# Fitting a nanobody to a strand and a loop

This site on dTDP-4-dehydrorhamnose 3,5-epimerase from Leptospira kmetyi poses a mixed chemical problem: a binder must satisfy the backbone hydrogen bonds of an exposed strand while fitting a loop that mixes nonpolar and charged residues. All structures and binding effects here, however plausible, are predictions rather than measurements.

Target sequence: MVPGAVKAWKRHRRQTQNLTVPIGRVRFAIWDDREDSPTRGTVYMVELGRPDHYRRLRIPAGLWYGFCCLSPQPALIANCADLPHDPHDAELRPQDDARIPYSW

Starting nanobody: QVQLQESGGGLVQAGGSLRLSCAASGSVSSINRQGWYRQAPGKLRELVAAITSSGKAYYADSVKGRFTISRDNAKNTVYLQMNSLKAEDTAVYYCNAFVRRGQYIKQYWGQGTQVTVSS

Backbone model:
């Protein structure tokens, strides 16, 4: 992922994402539009990267998410999902979708 | 905190026009996105129009070409110009704002203003 690049928006029906950023620095944005959620209507923002923010980010199924590279060098994002890849599990929206209350 | 105050609702004949206003007060510099939602009796609340801090607008298909959202940054006020009104547009219209609070963006709602379109 090159500096300044954005990859958004994706939502998985069943799969949980487990993400780390071993190289570089990445901001994640997570939009909760789930009907039964106590945090519905919230965007959560978190930065991952070394040395101060090296941790695993877990994104449950049903959440919209995206990310951008903040570091001046390319970032590496590692993902260990809890279910095998299924191309029918993912839903996409454009990064500038105005229905999602976040601007990159 | 952000407070939102709607105005401009009322009774109008089909084909007519109304302009809704939503004035924001409080911590307005943290507002990320604003919009208008509506709810008719027995229906779910639906997004009608939204505008980003950069001025990019979104419209529901049912109102495209008839409604225009705009923002006056000096007054912290968002407008919804509603033209060619139909009976189907009858609803309570709610102003909404998404406000950044640290690592979160939270939404705030106005109290709503009634729009009634008579045939």

Numbering runs sequentially along each chain, without an antibody scheme, and residues belong to the nanobody unless labelled as the target's. Initially, CDR3 lies along the target strand from Thr42 to Met45, while CDR1 and CDR2 face the target loop around Ala98. Each candidate is made from and compared with the reference, the best design so far.

## Candidate 1

Leucine goes in place of Arg33, tyrosine in place of Phe98 and leucine in place of Tyr104. Arg33 hydrogen-bonds to the backbone of target Ala98 and Ile100, Phe98 touches target Trp31 and Pro101, and Tyr104 meets target Thr42 and Tyr44.

The candidate ranks worse. It has no reliable placement, so the cause stays open.

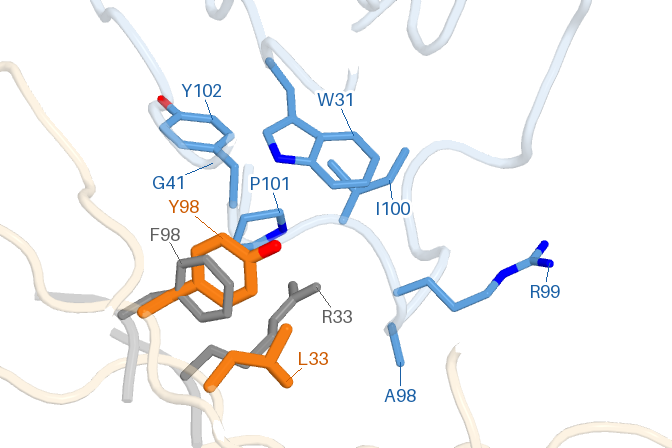
Leucine at 33 and tyrosine at 98 near target Trp31, Ala98 and Pro101, with old side chains gray, new ones orange and target residues blue. Only one of the repeated predictions is pictured each time, with dashes for its possible hydrogen bonds; the text follows the consensus of the predictions, so the two can differ.

## Candidate 2

The mutations are histidine in place of Asn32, phenylalanine in place of Lys56 and serine in place of Tyr58. Asn32 grazes target Pro101, Lys56 has no steady partner, and Tyr58 rests on target Ala98.

Binding is predicted to weaken. No dependable complex emerges; losing the ring at 58 may contribute.

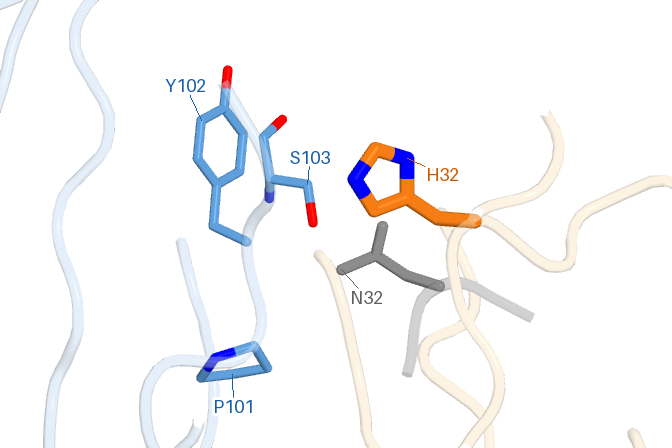
Histidine in place of Asn32, near target Pro101 and Ser103.

## Candidate 3

This candidate has glutamine in place of Thr52, arginine in place of Tyr58 and leucine in place of Gly102. Tyr58 covers target Ala98, while Thr52 and Gly102 brush target Ser103 and Met45, respectively.

It scores below the reference. Its position is uncertain, and no single mutation can be blamed.

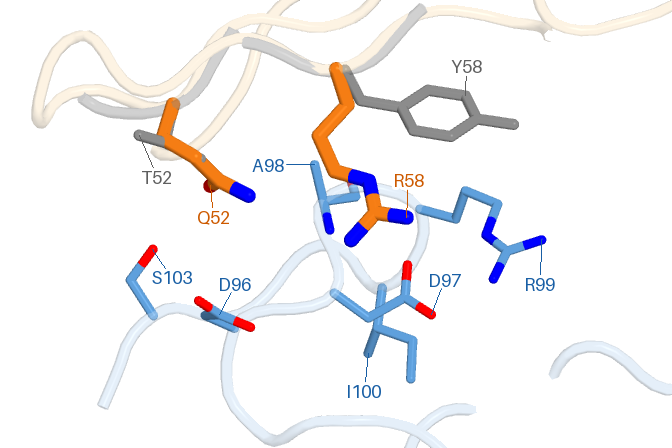
Arginine at 58 and glutamine at 52, overlaid on the earlier pose near target Ala98 and Ser103.

## Candidate 4

Threonine goes in place of Asn32, tyrosine in place of Phe98 and asparagine in place of Gln103. Asn32 grazes target Pro101, and Phe98 touches target Trp31 and Pro101. Gln103 leans on target Tyr44 and pairs backbones with target Met45.

The modelled interface improves greatly, and this becomes the reference. Thr32 has no steady contact, Tyr98 touches target Pro101, and Asn103 keeps the backbone bond. These sparser contacts do not explain the gain.

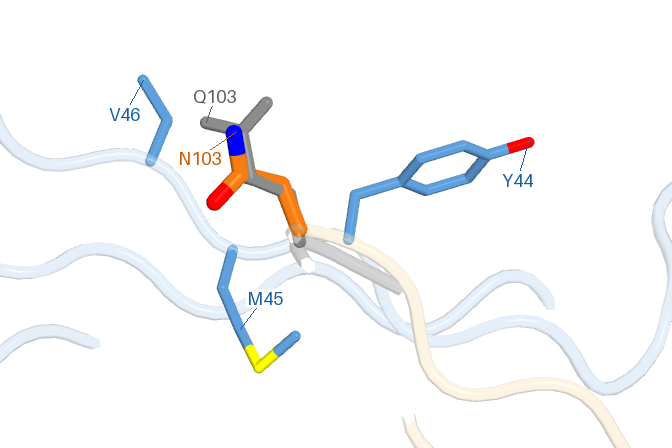
Asparagine in place of Gln103, beside target Tyr44 and Met45.

## Candidate 5

Serine stands in place of Lys56, which lacks a stable contact, and leucine in place of Tyr104, which lies against target Thr42 and Tyr44.

The ranking is about unchanged, so the reference stays. Ser56 is also unengaged, and Leu104 retains target Tyr44, suggesting that position 104 can manage without an aromatic ring.

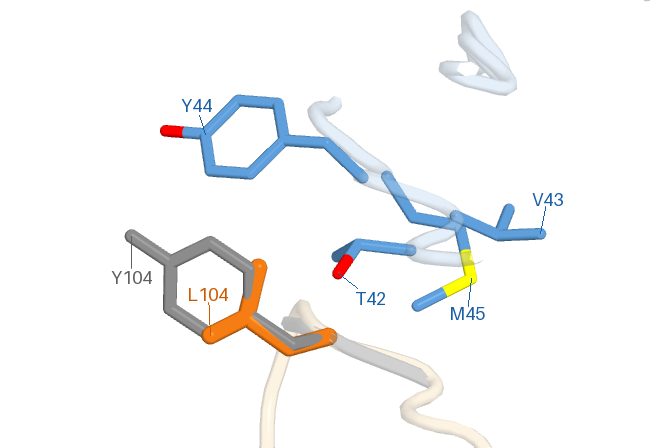
Leucine in place of Tyr104, beside target Thr42 and Tyr44.

## Candidate 6

CDR3 receives tryptophan in place of Asn103, arginine in place of Tyr104 and proline in place of Ile105. Asn103 and Ile105 pair backbones with target Met45 and Val43, respectively, while Tyr104 touches target Thr42 and Tyr44.

The candidate ranks far worse and finds no convincing pose. Proline lacks an amide hydrogen and restricts the backbone, so it plausibly disrupts strand pairing.

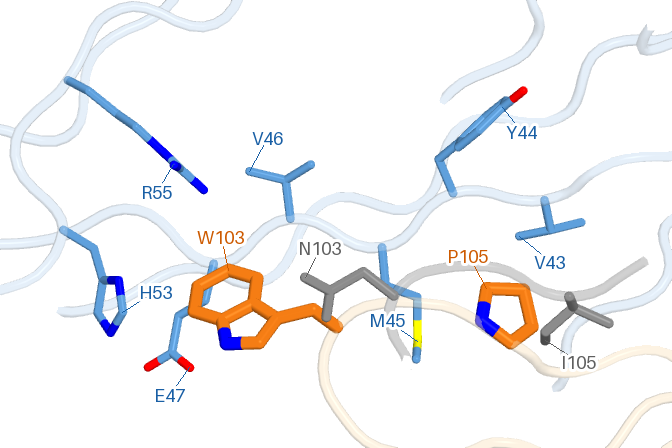
Tryptophan at 103 and proline at 105, along target Val43 to Met45.

## Candidate 7

Arginine goes in place of both Ser54, which has no steady partner, and Gln107, which touches target Gly41.

The pair is predicted to strengthen binding and is carried forward. Arg54 remains unengaged, and Arg107 keeps target Gly41 despite the nearby positive charge of target Arg40. Arg33 gains a hydrogen bond to target Ser103, so the benefit may be indirect.

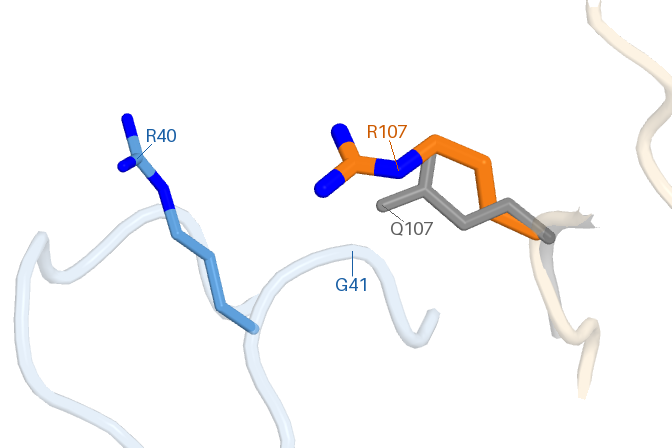
Arginine in place of Gln107, near target Arg40 and Gly41.

## Candidate 8

The mutations are tyrosine in place of Arg33 and valine in place of Ile105. Arg33 touches target Pro101 and hydrogen-bonds to the target's Ala98 backbone and Ser103. Ile105 pairs with target Val43 and packs against it and target Met45.

The modelled interface deteriorates sharply. Of these contacts, only the bond to target Ser103 disappears. A rigid ring at 33 or thinner packing at 105 may matter, but the contacts hardly explain so large a drop.

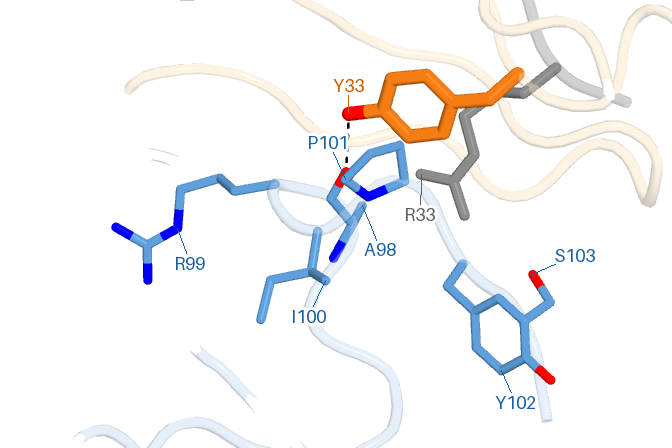
Tyrosine in place of Arg33, near target Ala98, Pro101 and Ser103.

## Candidate 9

Lysine goes in place of Arg33, leucine in place of Asn103 and aspartate in place of Arg107. The old residues engage, in order, the target's loop around Pro101, its Met45 backbone and its Gly41.

The candidate scores far below the reference and cannot be placed reliably. Any attraction between Asp107 and target Arg40 appears insufficient to rescue the combination.

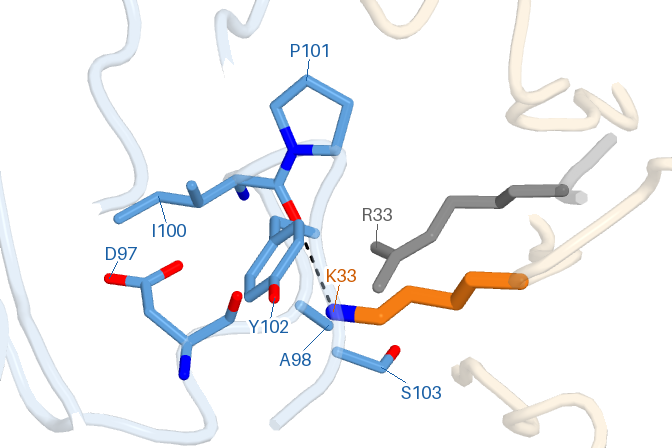
Lysine in place of Arg33, near target Ala98, Pro101 and Ser103.

## Candidate 10

Asparagine stands in place of the unengaged Ser30, and glutamine in place of Arg107, which touches target Gly41 near target Arg40.

This is predicted to impair binding. Gln107 keeps target Gly41 and removes the like-charge pairing, and Ile105 gains target Tyr102, but Arg33 loses its bond to target Ser103. Arg107 may therefore help indirectly, although Asn30 clouds the comparison.

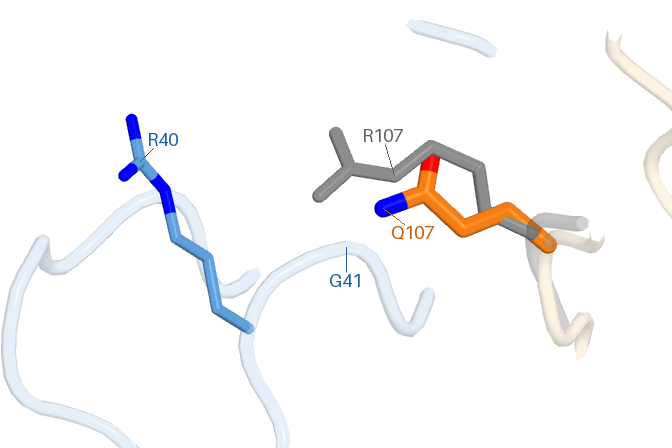
Glutamine in place of Arg107, near target Arg40 and Gly41.

## Candidate 11

Tryptophan goes in place of Asn103 and methionine in place of Ile105, the backbone partners of target Met45 and Val43.

The candidate ranks worse. Both backbone bonds survive, Met105 touches the same residues, and Trp103 reaches target Tyr44, but Arg33 loses its bond to target Ser103. The longer side chains may shift how the nanobody sits.

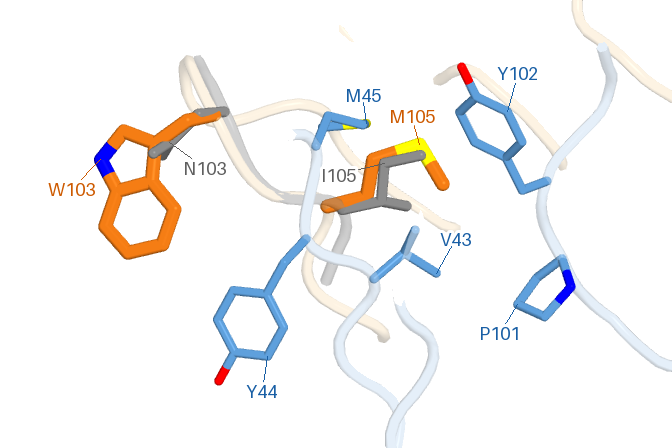
Methionine at 105 and tryptophan at 103, along target Val43 to Met45.

## Candidate 12

This candidate carries methionine in place of Gln34, which makes no lasting contact, and leucine in place of Tyr104, which meets target Thr42 and Tyr44.

It scores about level with the reference, which is retained. Met34 is unengaged, Leu104 holds target Tyr44, and Ile105 gains target Tyr102. Leucine again seems an adequate nonpolar substitute.

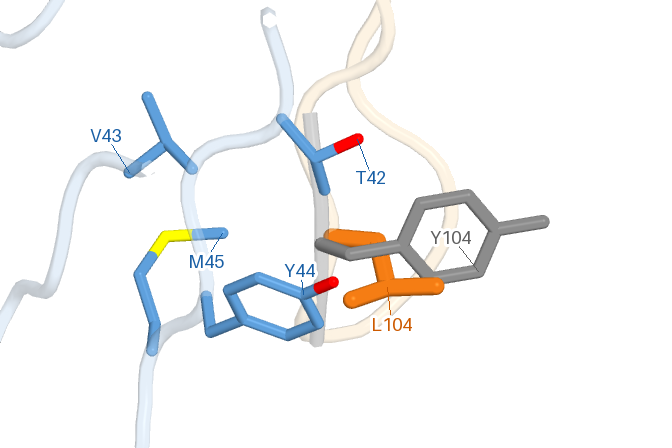
Leucine in place of Tyr104, along target Thr42 to Met45.

## Candidate 13

Serine goes in place of Arg100, which lies against target Met45, and tyrosine in place of Asn103, which bonds to that residue's backbone.

The modelled interface deteriorates. Tyr103 preserves the bond, but Ser100 has no steady contact. Arginine's long carbon chain probably covers the methionine in a way serine cannot, though tyrosine may share the cost.

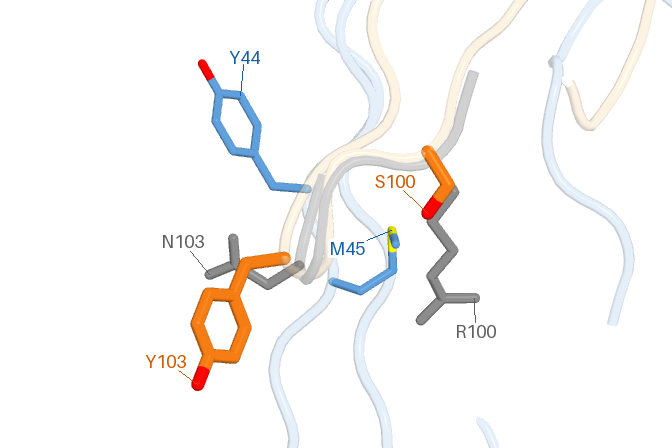
Tyrosine at 103 and serine at 100, near target Tyr44 and Met45.

## Candidate 14

The mutations are alanine in place of Arg33, serine in place of Lys56 and isoleucine in place of Ala57. Arg33 engages target Ala98, Pro101 and Ser103, while the other two lack steady partners.

The candidate scores above the reference and replaces it. Ala33 keeps only target Pro101, Ser56 hydrogen-bonds to the target Asp96 backbone, and Ile57 grazes target Ala98. Thr32 gains a bond to the target Pro101 backbone, Thr52 meets target Ala98, and Arg54 meets target Ser103. Leu47 and Tyr104 lose their packing against target Ala98 and Thr42, respectively.

Removing arginine's bulk may let CDR1 and CDR2 settle closer, since Ser56 found no partner in candidate 5, but the mutations are not tested separately.

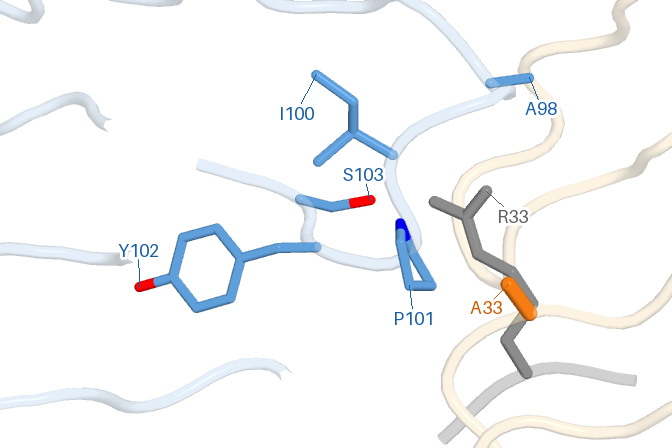
Alanine in place of Arg33, near target Ala98, Pro101 and Ser103.

## Candidate 15

Valine stands in place of Ile57, which brushes target Ala98, and asparagine in place of Tyr58, which covers target Ala98 and Arg99.

Binding is predicted to weaken greatly, and no trustworthy pose remains. Losing tyrosine's broad packing surface seems the likelier cause.

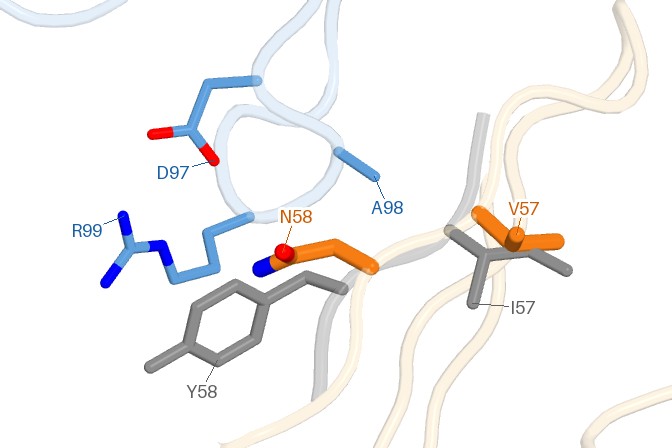
Asparagine at 58 and valine at 57, near target Ala98 and Arg99.

## Candidate 16

Glutamine goes in place of both Tyr58 and Tyr104, and asparagine in place of Gly102. Tyr58 rests on target Ala98 and Arg99, whereas the others only skim the target strand.

The candidate ranks far worse. Its placement is unresolved, as with every earlier replacement of Tyr58, which suggests that the ring helps seat the nanobody.

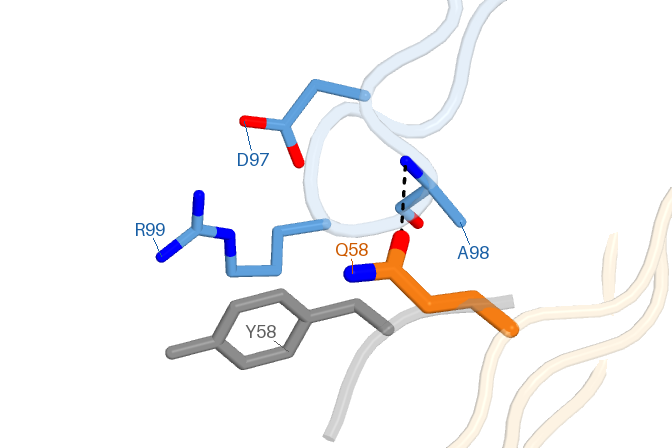
Glutamine in place of Tyr58, near target Ala98 and Arg99.

## Candidate 17

CDR2 receives lysine in place of Ser56, which bonds to the target Asp96 backbone, and threonine in place of Ile57, which grazes target Ala98.

The pair is predicted to impair binding. Lys56 packs against target Asp96 and forms a salt bridge with it, while Thr57 still grazes target Ala98. The charge pair may not repay the lost backbone bond, or position 57 may prefer a nonpolar residue.

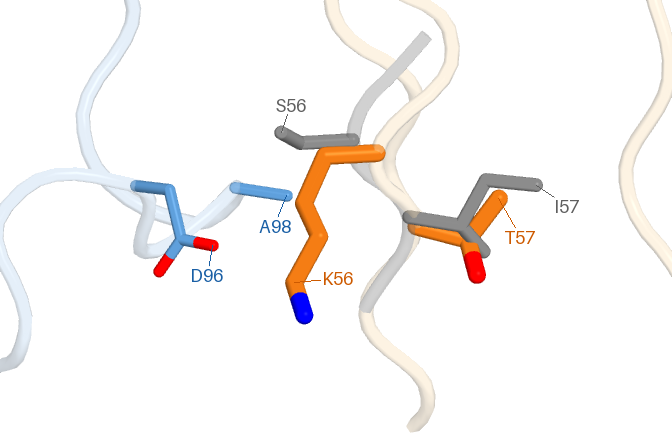
Lysine at 56 and threonine at 57, near target Asp96 and Ala98.

## Candidate 18

Arginine goes in place of Ser56, aspartate in place of Tyr98 and tyrosine in place of Gly102. Ser56 bonds to target Asp96, Tyr98 sits against target Trp31, Gly41 and Pro101, and Gly102 brushes target Met45.

The modelled interface deteriorates severely. Arg56 scarcely reaches target Asp96, Asp98 retains only target Pro101, and Tyr102 is unengaged. Thr32, Ala33 and Thr52 lose contacts, although Leu47, Tyr104 and Arg107 gain some. Placing a charge against a largely nonpolar patch is a likely penalty.

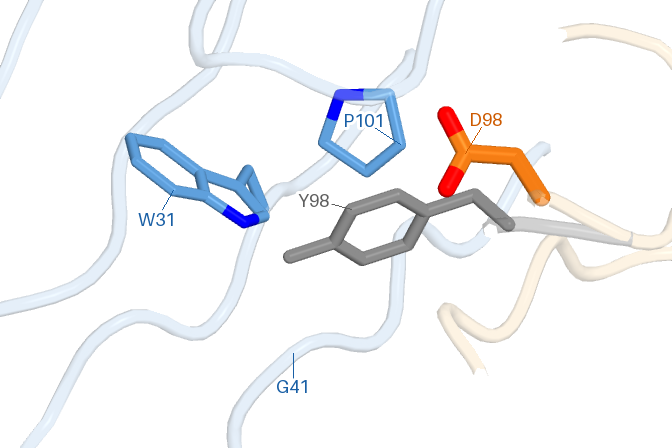
Aspartate in place of Tyr98, near target Trp31, Gly41 and Pro101.

## Candidate 19

Aspartate stands in place of Ser56, and threonine in place of both Ile57 and Arg100. The old residues respectively bond to target Asp96, graze target Ala98 and lean on target Met45.

The candidate scores far below the reference, with no settled pose. Repulsion from target Asp96 and reduced cover for target Met45 are both plausible causes.

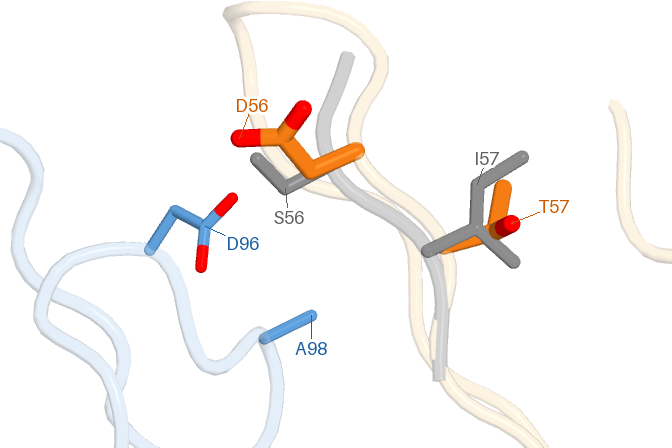
Aspartate at 56 and threonine at 57, overlaid on the earlier pose near target Asp96 and Ala98.

## The resulting design

Candidate 14 is the best overall and ranks far better than the start, with a confidently modelled interface. It carries the mutations to Thr32, Ala33, Arg54, Ser56, Ile57, Tyr98, Asn103 and Arg107.

Final sequence: QVQLQESGGGLVQAGGSLRLSCAASGSVSSITAQGWYRQAPGKLRELVAAITSRGSIYYADSVKGRFTISRDNAKNTVYLQMNSLKAEDTAVYYCNAYVRRGNYIKRYWGQGTQVTVSS

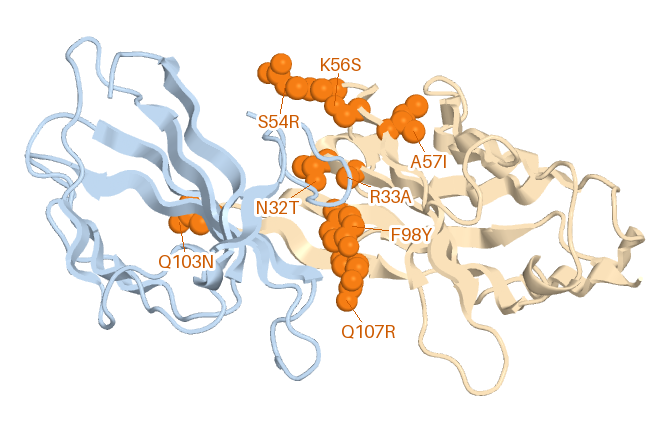
The whole final complex, with the target pale blue, the nanobody pale orange and side chains that differ from the start as orange spheres.

## What this target wants

Along the strand, the predictions favor backbone pairing from Asn103, Ile105 and Arg107 to target Met45, Val43 and Gly41, with Ile105 and the long Arg100 side chain covering target Met45. Position 104 accepts tyrosine or leucine in the backgrounds where the ranking holds steady.

At the loop, they favor aromatic rings at 58, against target Ala98 and Arg99, and at 98, against target Trp31 and Pro101. A small residue at 33 works in combination with short polar residues at 32 and 56 that bond to the target backbone.

The predictions disfavor combinations that remove Tyr58, shorten Arg100, replace Ile105, add bulk at 103 or put aspartate at 56 or 98. Because the mutations come in groups, these preferences remain inferences, and an added contact or salt bridge does not guarantee stronger predicted binding.